Mutating a minibinder against an Xcc1710-like domain

The target is an Xcc1710-like domain-containing protein from Pseudomonadota.

Target sequence: MVTADRKVIQSYGKNGFKISNENFTGPILVFPSLVTAWDVPETPKDLEITHFAPLIGADDVDVVLFGGGEKAVFLPPDIREMLNAQGLAVESMDTGAACRTYNVLLAEERRIAAALYPTQ

Starting binder: MYLTLEEIIEVFRRMGYKAYVSPNGNIIIARPGTHQPYIFAPPDDGKMSKEEFEEEMKIFLRVKELMERRRQ

This is the structural model for those sequences.
Amino acid sequence: MVTADRKVIQSYGKNGFKISNENFTGPILVFPSLVTAWDVPETPKDLEITHFAPLIGADDVDVVLFGGGEKAVFLPPDIREMLNAQGLAVESMDTGAACRTYNVLLAEERRIAAALYPTQ
Amino acid sequence: MYLTLEEIIEVFRRMGYKAYVSPNGNIIIARPGTHQPYIFAPPDDGKMSKEEFEEEMKIFLRVKELMERRRQ
Repeated sequence: MVTADRKVIQSYGKNGFKISNENFTGPILVFPSLVTAWDVPETPKDLEITHFAPLIGADDVDVVLFGGGEKAVFLPPDIREMLNAQGLAVESMDTGAACRTYNVLLAEERRIAAALYPTQ
Repeated sequence: MYLTLEEIIEVFRRMGYKAYVSPNGNIIIARPGTHQPYIFAPPDDGKMSKEEFEEEMKIFLRVKELMERRRQ
């Protein structure tokens, strides 16, 4: 059973995201129970380890689905290694793939979050 | 080239899911043995290319495999 308070991504695009009947603009973090603005550079290639602090601090997340926009953006190996040492595996993909994969794994009650840039 | 809803449903059915289109056009996917369906989230313009979907399915399988390893 998916509880009423779990956050399900309904759509995505240039205008942002619709999640559990709420609209969000700009980059966001989606946890099973919370959606928040993601305070990150406009360009995903400028991401640093510090930008992932909210995900590192979450006790209910093992894997982060990173949606880098219209196309996947891959994190530098050293950042990926540092996140993995903190117990987080980051999987890079385009934002649409991240949204859809998140929804399926959320329904399977997996320990996941999505870190998403809008598609443009 | 864009996938039809039937093509998307068939892929999920081949993976062992129950998949169908709701009256409002959403793709609903249920795991075998569950009562809680989930929604295949479309882009705002309602279109998804075949190439996007095929790549997405590879990524999905990779993430599931990763999560299984972390459970061990």

All structures and outcomes here are computed rather than measured, with each effect judged at the interface of a predicted complex.

The first trial is P42M, in a binder loop, and predicted affinity increases sharply. The proline only grazes the target, whereas M42 forms backbone hydrogen bonds with the target strand at Q10 and Y12. Proline has no amide hydrogen to donate and restricts the chain, so the gain may owe more to removing it than to methionine itself. Binder A41 also gains contact with target C99, while binder Q36 leaves target M1. This variant becomes the current lead.

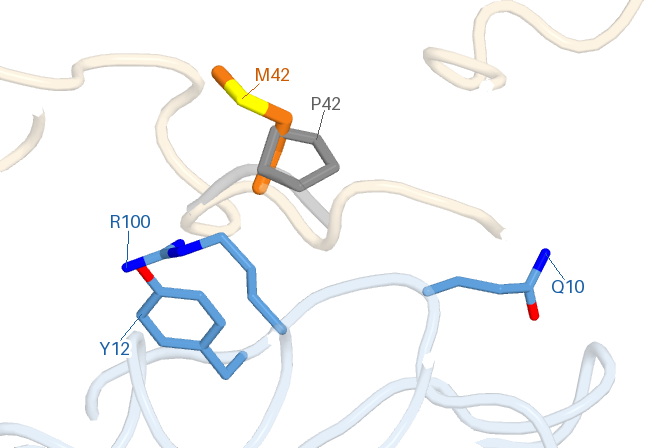
P42M, with the old side chain in gray, the new one in orange, and target Q10, Y12 and R100 in blue. These views use one predicted model apiece and draw its polar contacts as dashes; the text goes by what most predictions agree on, which may be fewer bonds.

Trial 2, E56K in the binder's second helix, is predicted to diminish binding greatly. The glutamate rests against target A97 and R100 and forms a salt bridge with the arginine. With lysine there, the binder cannot be placed reliably, probably because an attraction to R100 has turned into repulsion.

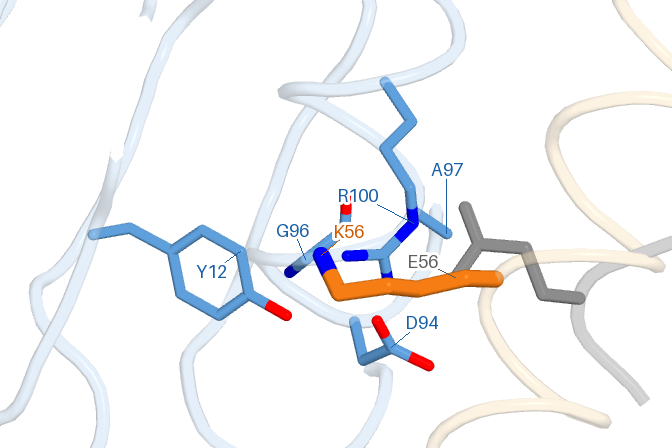
E56K overlaid on the earlier design's pose, with target D94, A97 and R100.

Trial 3 makes M67L, farther along that helix, and predicted affinity is essentially unchanged. Leucine covers the same target residues as methionine (V63, L105, R110 and I112), although a backbone hydrogen bond to R110 disappears. This largely nonpolar patch seems to accept either side chain. The current lead keeps M67.

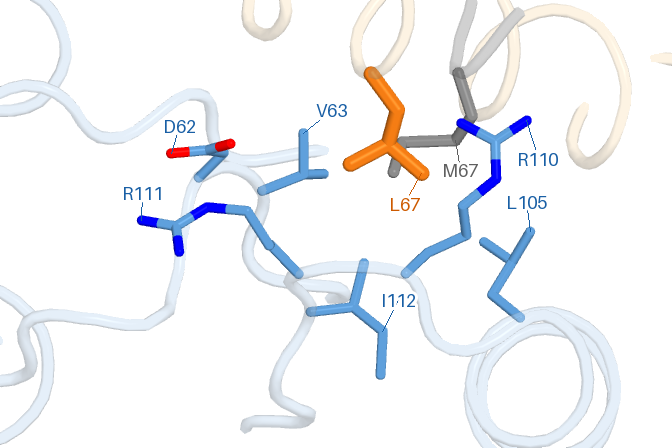
M67L among target V63, L105, R110 and I112.

In trial 4, Y38L/A41V alters the binder's third strand and the following loop, and predicted affinity decreases steeply. In the current lead, Y38 lies against target N103 and V104, while A41 nestles among target I9, Y12 and C99 and makes a backbone hydrogen bond to R100. The variant has no dependable binding arrangement to inspect. Losing the aromatic ring or crowding the loop with a branched valine could each do harm, and this trial cannot separate them.

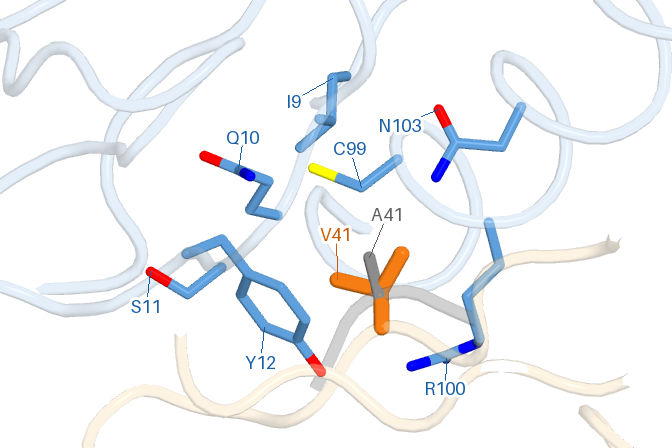
A41V with target I9, Y12, C99 and R100.

Trial 5 combines E56I/R71D in the second helix and is predicted to diminish binding. Isoleucine still touches target R100 but gives up the salt bridge and the contact with A97, and binder M48 loses its hold on R100 too. Position 71 has no consistent partner before or after. The missing acid at 56 is the likelier cause, though the two mutations arrive together.

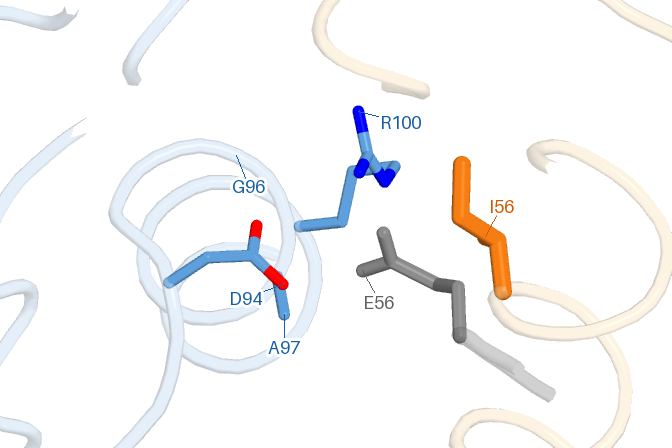
E56I near target D94, A97 and R100.

With F40Y in the binder loop, trial 6 leaves predicted affinity about level. Both rings lie against target R100, and the added hydroxyl finds no evident partner. Binder K64 picks up contact with target L105, but the current lead stays as it is.

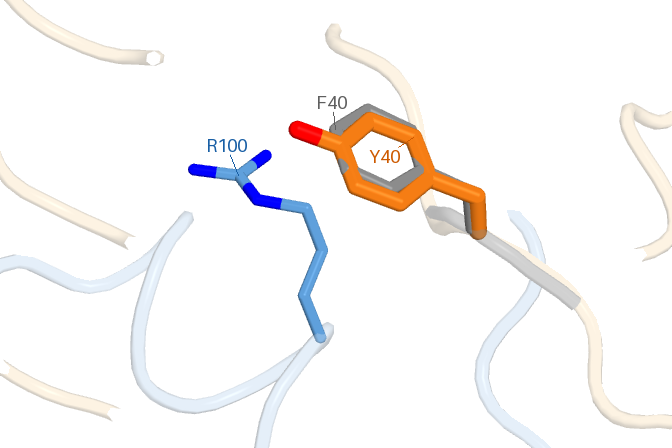
F40Y beside target R100.

Trial 7 puts Q36M in the loop before the binder's third strand, with no appreciable effect on predicted binding. Glutamine leans on target A107, while methionine only brushes A107 and R6. Loosening this contact appears to cost little.

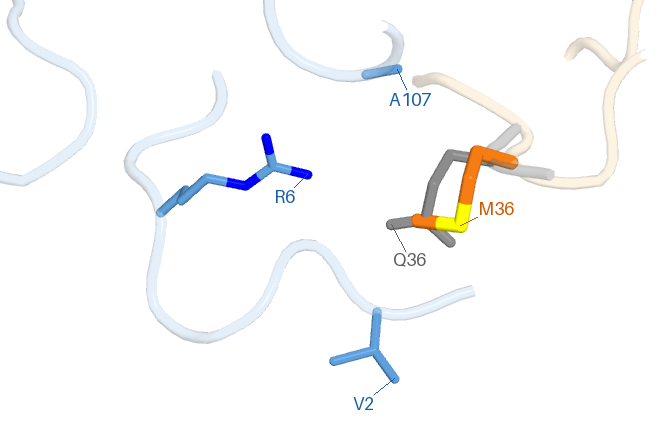
Q36M with target V2, R6 and A107.

Trial 8 tests Q36E at the same position, and predicted affinity holds steady. The glutamate trades the contact with target A107 for a salt bridge to target R6, but it also sits near the target's negatively charged E109. The attraction and repulsion may cancel, or the position may simply matter little, which would fit the methionine result too. Q36 stays.

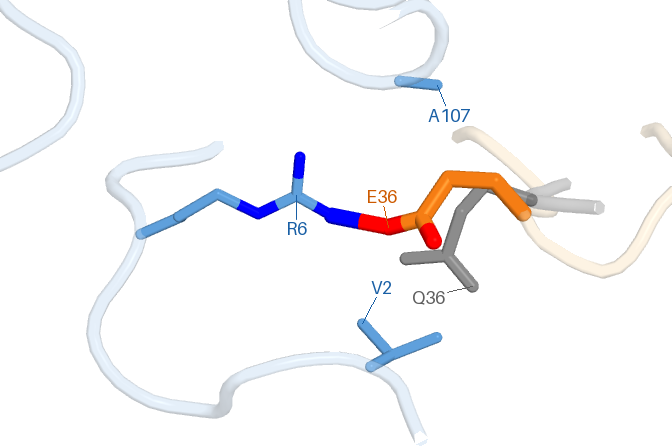
Q36E with target V2, R6 and A107.

Trial 9, F60L/R71D in the second helix, is predicted to boost binding. Leucine preserves phenylalanine's contact with target V104, and D71 forms a salt bridge with target R110 where the arginine had no lasting partner. An acid suits that neighbor, but R71D makes no such bridge in trial 5, and neither mutation is tested alone. The smaller residue at 60 might help the helix settle, so the credit belongs to the pair. Both enter the current lead.

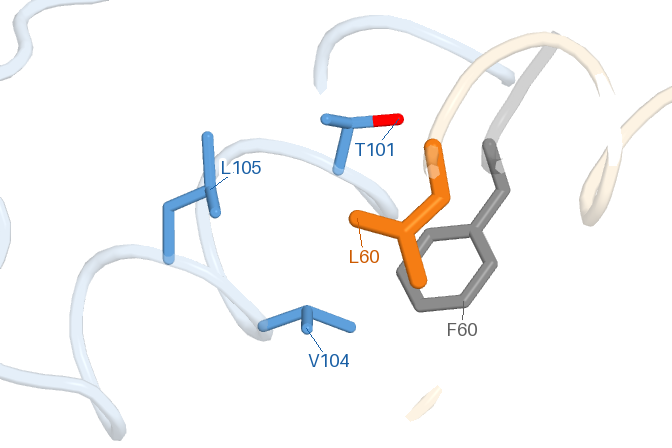
F60L beside target T101, V104 and L105.

Trial 10 shortens an acid in that helix with E56D, and predicted affinity increases. Aspartate keeps the salt bridge with target R100 and restores the contact with target A97 that lapsed in trial 9. Elsewhere, binder P37 and I39 now meet target M1, with P37 adding a backbone hydrogen bond. The shorter side chain plausibly allows a snugger fit while supplying the same charge. D56 is carried forward.

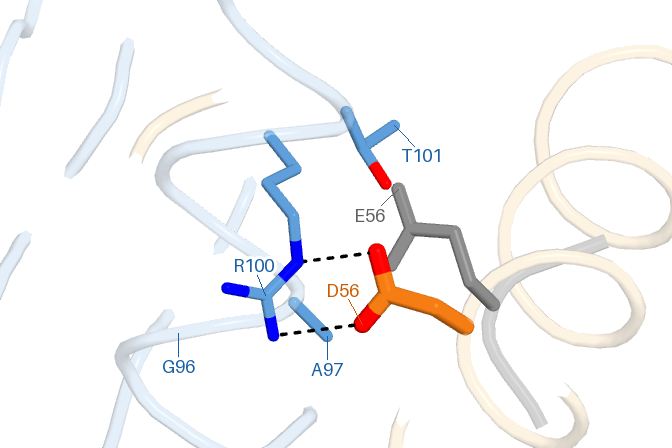
E56D with target G96, A97, R100 and T101.

In trial 11, the loop mutation D44E makes little difference to predicted affinity. Either residue touches target Y12 and shares a backbone hydrogen bond with it, a bond that needs no particular side-chain length. Glutamate also reaches target G13, while the binder's P37 and I39 contacts with target M1 drop away. The current lead retains D44.

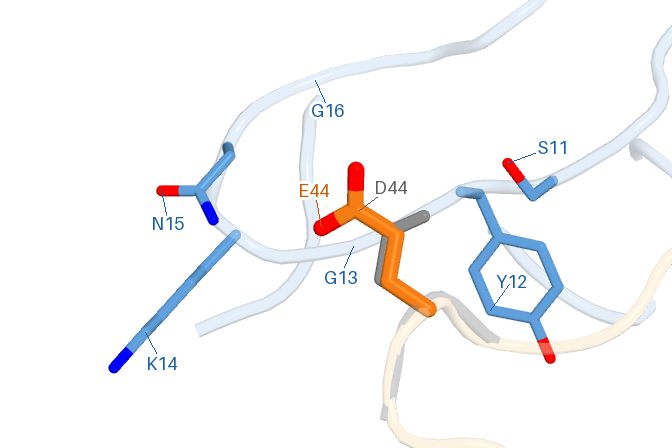
D44E alongside target Y12, G13 and K14.

Trial 12 introduces L66R in the second helix, and predicted binding is much the same. Leucine sits against target V63 and E91, and arginine replaces that packing with a salt bridge to E91. It looks like an even exchange, and the mutation is not adopted.

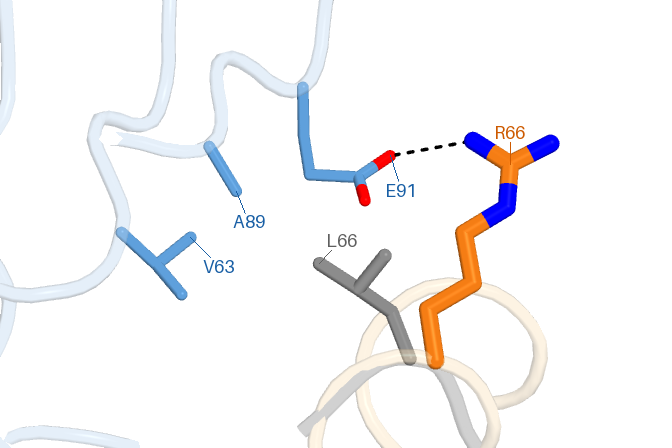
L66R with target V63, A89 and E91.

Trial 13 is D56R, in the same helix, and predicted affinity decreases drastically. The aspartate that pairs with target R100 and touches A97 is gone, and no trustworthy placement of the binder emerges. Position 56 now shows a consistent pattern: the acids fare best, the variant with isoleucine does worse, and both positive residues do far worse. Charge complementarity with R100 is the natural inference.

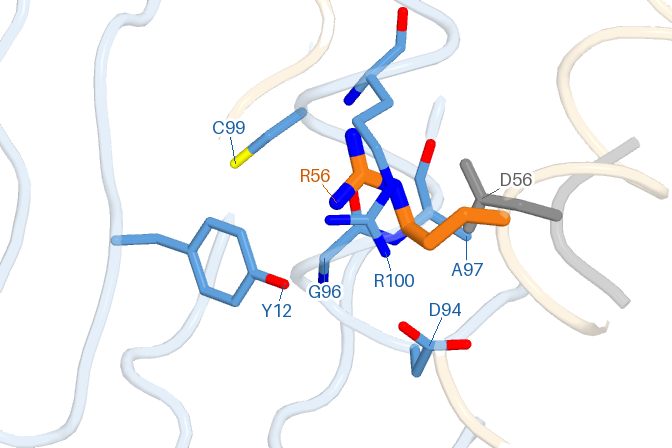
D56R overlaid on the earlier design's pose, with target D94, A97 and R100.

P43Y, the loop mutation in trial 14, is predicted to diminish binding. Tyrosine keeps proline's contact with target Y12 and adds G13, and binder D44 gains hydrogen bonds to the backbone of target K14 and N15. Contacts with target M1 are lost, but the same loss is harmless in trial 11, so the contacts do not explain the result. Proline may help hold this loop in shape.

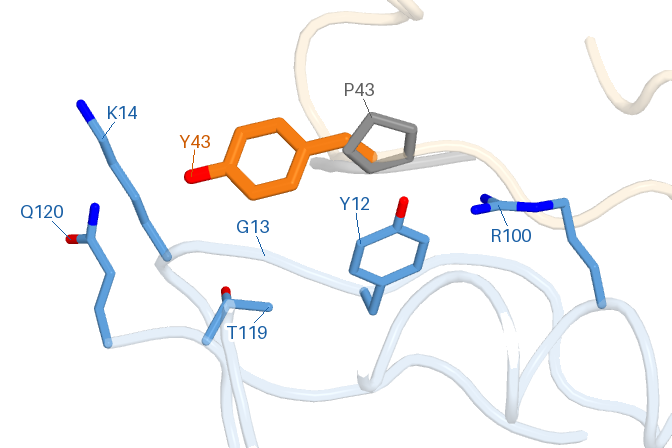
P43Y near target Y12, G13 and K14.

Trial 15 places A41N in the same loop, and predicted affinity decreases markedly. Asparagine keeps the backbone hydrogen bond to target R100, touches Y12 and R100, and adds hydrogen bonds to target N103 and the backbone of I9 and Q10. Alanine's contact with target C99 disappears, as do the P37 and I39 contacts with target M1. Extra hydrogen bonds need not repay the cost of stripping water from an amide and fitting it into a tight space. A site that prefers a small residue would also fit the valine variant in trial 4.

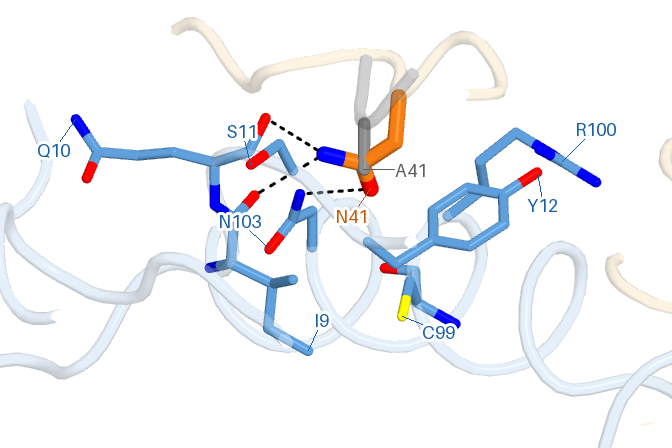
A41N among target I9, Q10, C99, R100 and N103.

Trial 16 pairs a loop mutation with a helix mutation, R31K/M67L, and predicted affinity hardly moves. K31 forms a salt bridge with target E108, whereas R31 has no stable contact in the current lead. L67 stays on target V63, L105 and R110 but misses I112. Small gains and losses may balance, and neither mutation is kept.

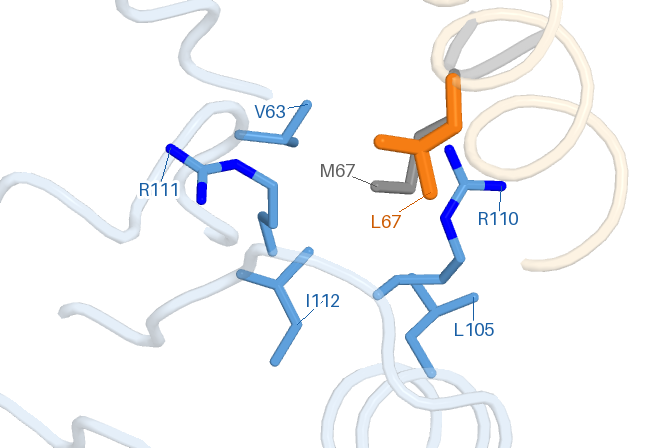
M67L with target V63, L105, R110 and I112.

In trial 17, Y38Q/D71E changes the third strand and second helix and is predicted to diminish binding severely. E71 preserves the salt bridge with target R110, while Q38 touches target V104 but loses tyrosine's contact with N103. Nearby, binder Q36 and P37 let go of target A107 and M1, respectively. Both variants that replace Y38 fare very poorly, which suggests that its broad ring matters, although each carries a second mutation.

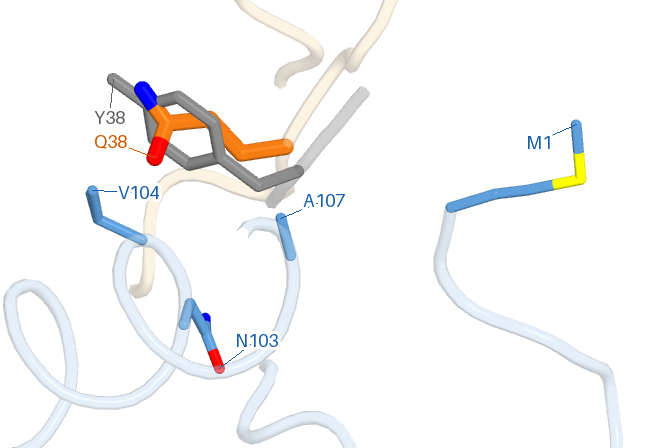
Y38Q with target M1, N103, V104 and A107.

Trial 18 makes P37D in the third strand, leaving predicted affinity about where it was. Proline's packing and backbone hydrogen bond with target M1 give way to a glancing contact with target A107. As in trial 11, these contacts at the start of the target chain appear dispensable. P37 remains.

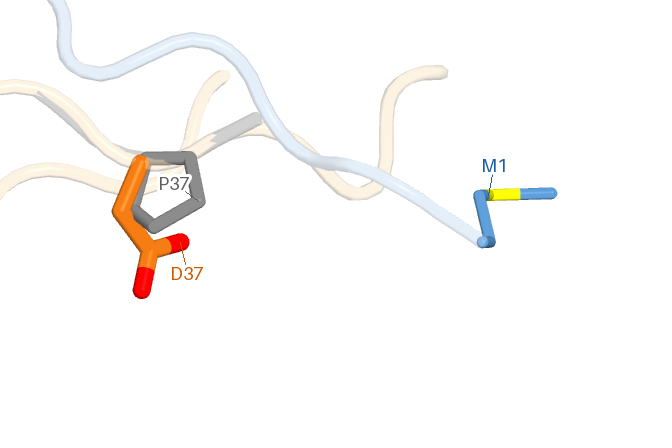
P37D with target M1.

The best design overall is the one from trial 10, which carries P42M/E56D/F60L/R71D. Its predicted binding is far better than that of the starting binder, and its interface is modelled with confidence.

Final binder: MYLTLEEIIEVFRRMGYKAYVSPNGNIIIARPGTHQPYIFAMPDDGKMSKEEFEEDMKILLRVKELMERRDQ

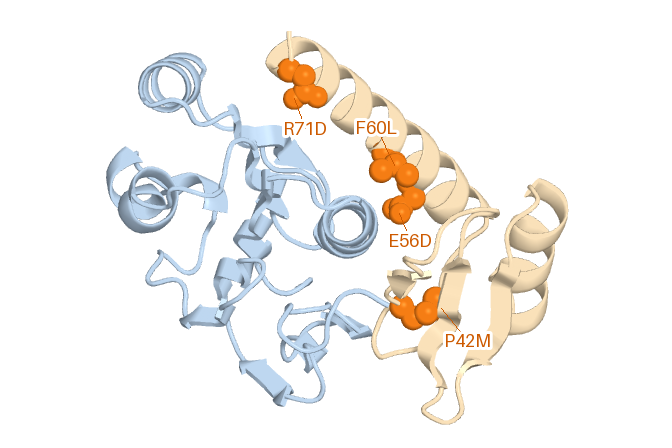
The final complex, with the target in pale blue, the binder in pale orange, and side chains that differ from the start as orange spheres.

Against this target, the predictions favor a binder loop that can hydrogen bond through its backbone to the target strand at Q10 and Y12. That means a small alanine at binder position 41, methionine rather than proline at 42, and proline rather than tyrosine at 43, with either acid at 44. They also favor a negative charge at binder position 56 facing target R100, with aspartate ahead of glutamate. Phenylalanine or tyrosine at 40 can lie against that same arginine, and tyrosine at 38, over target N103 and V104, is probably worth keeping.

Along the binder's second helix, the favored design sets nonpolar I59, L60, V63 and M67 against a target surface that includes L65, M93, V104, L105 and I112. Around them, binder R62, K64 and D71 pair with target E91, E108 and R110, respectively, with the benefit of L60 and D71 shown only together. Binder positions 31, 36, 37, 66 and 67 tolerate the substitutions tried, and new salt bridges at 31, 36 or 66 bring no clear predicted gain. What the predictions most discourage is a positive charge at 56, a larger side chain at 41 and, less certainly, loss of the aromatic ring at 38.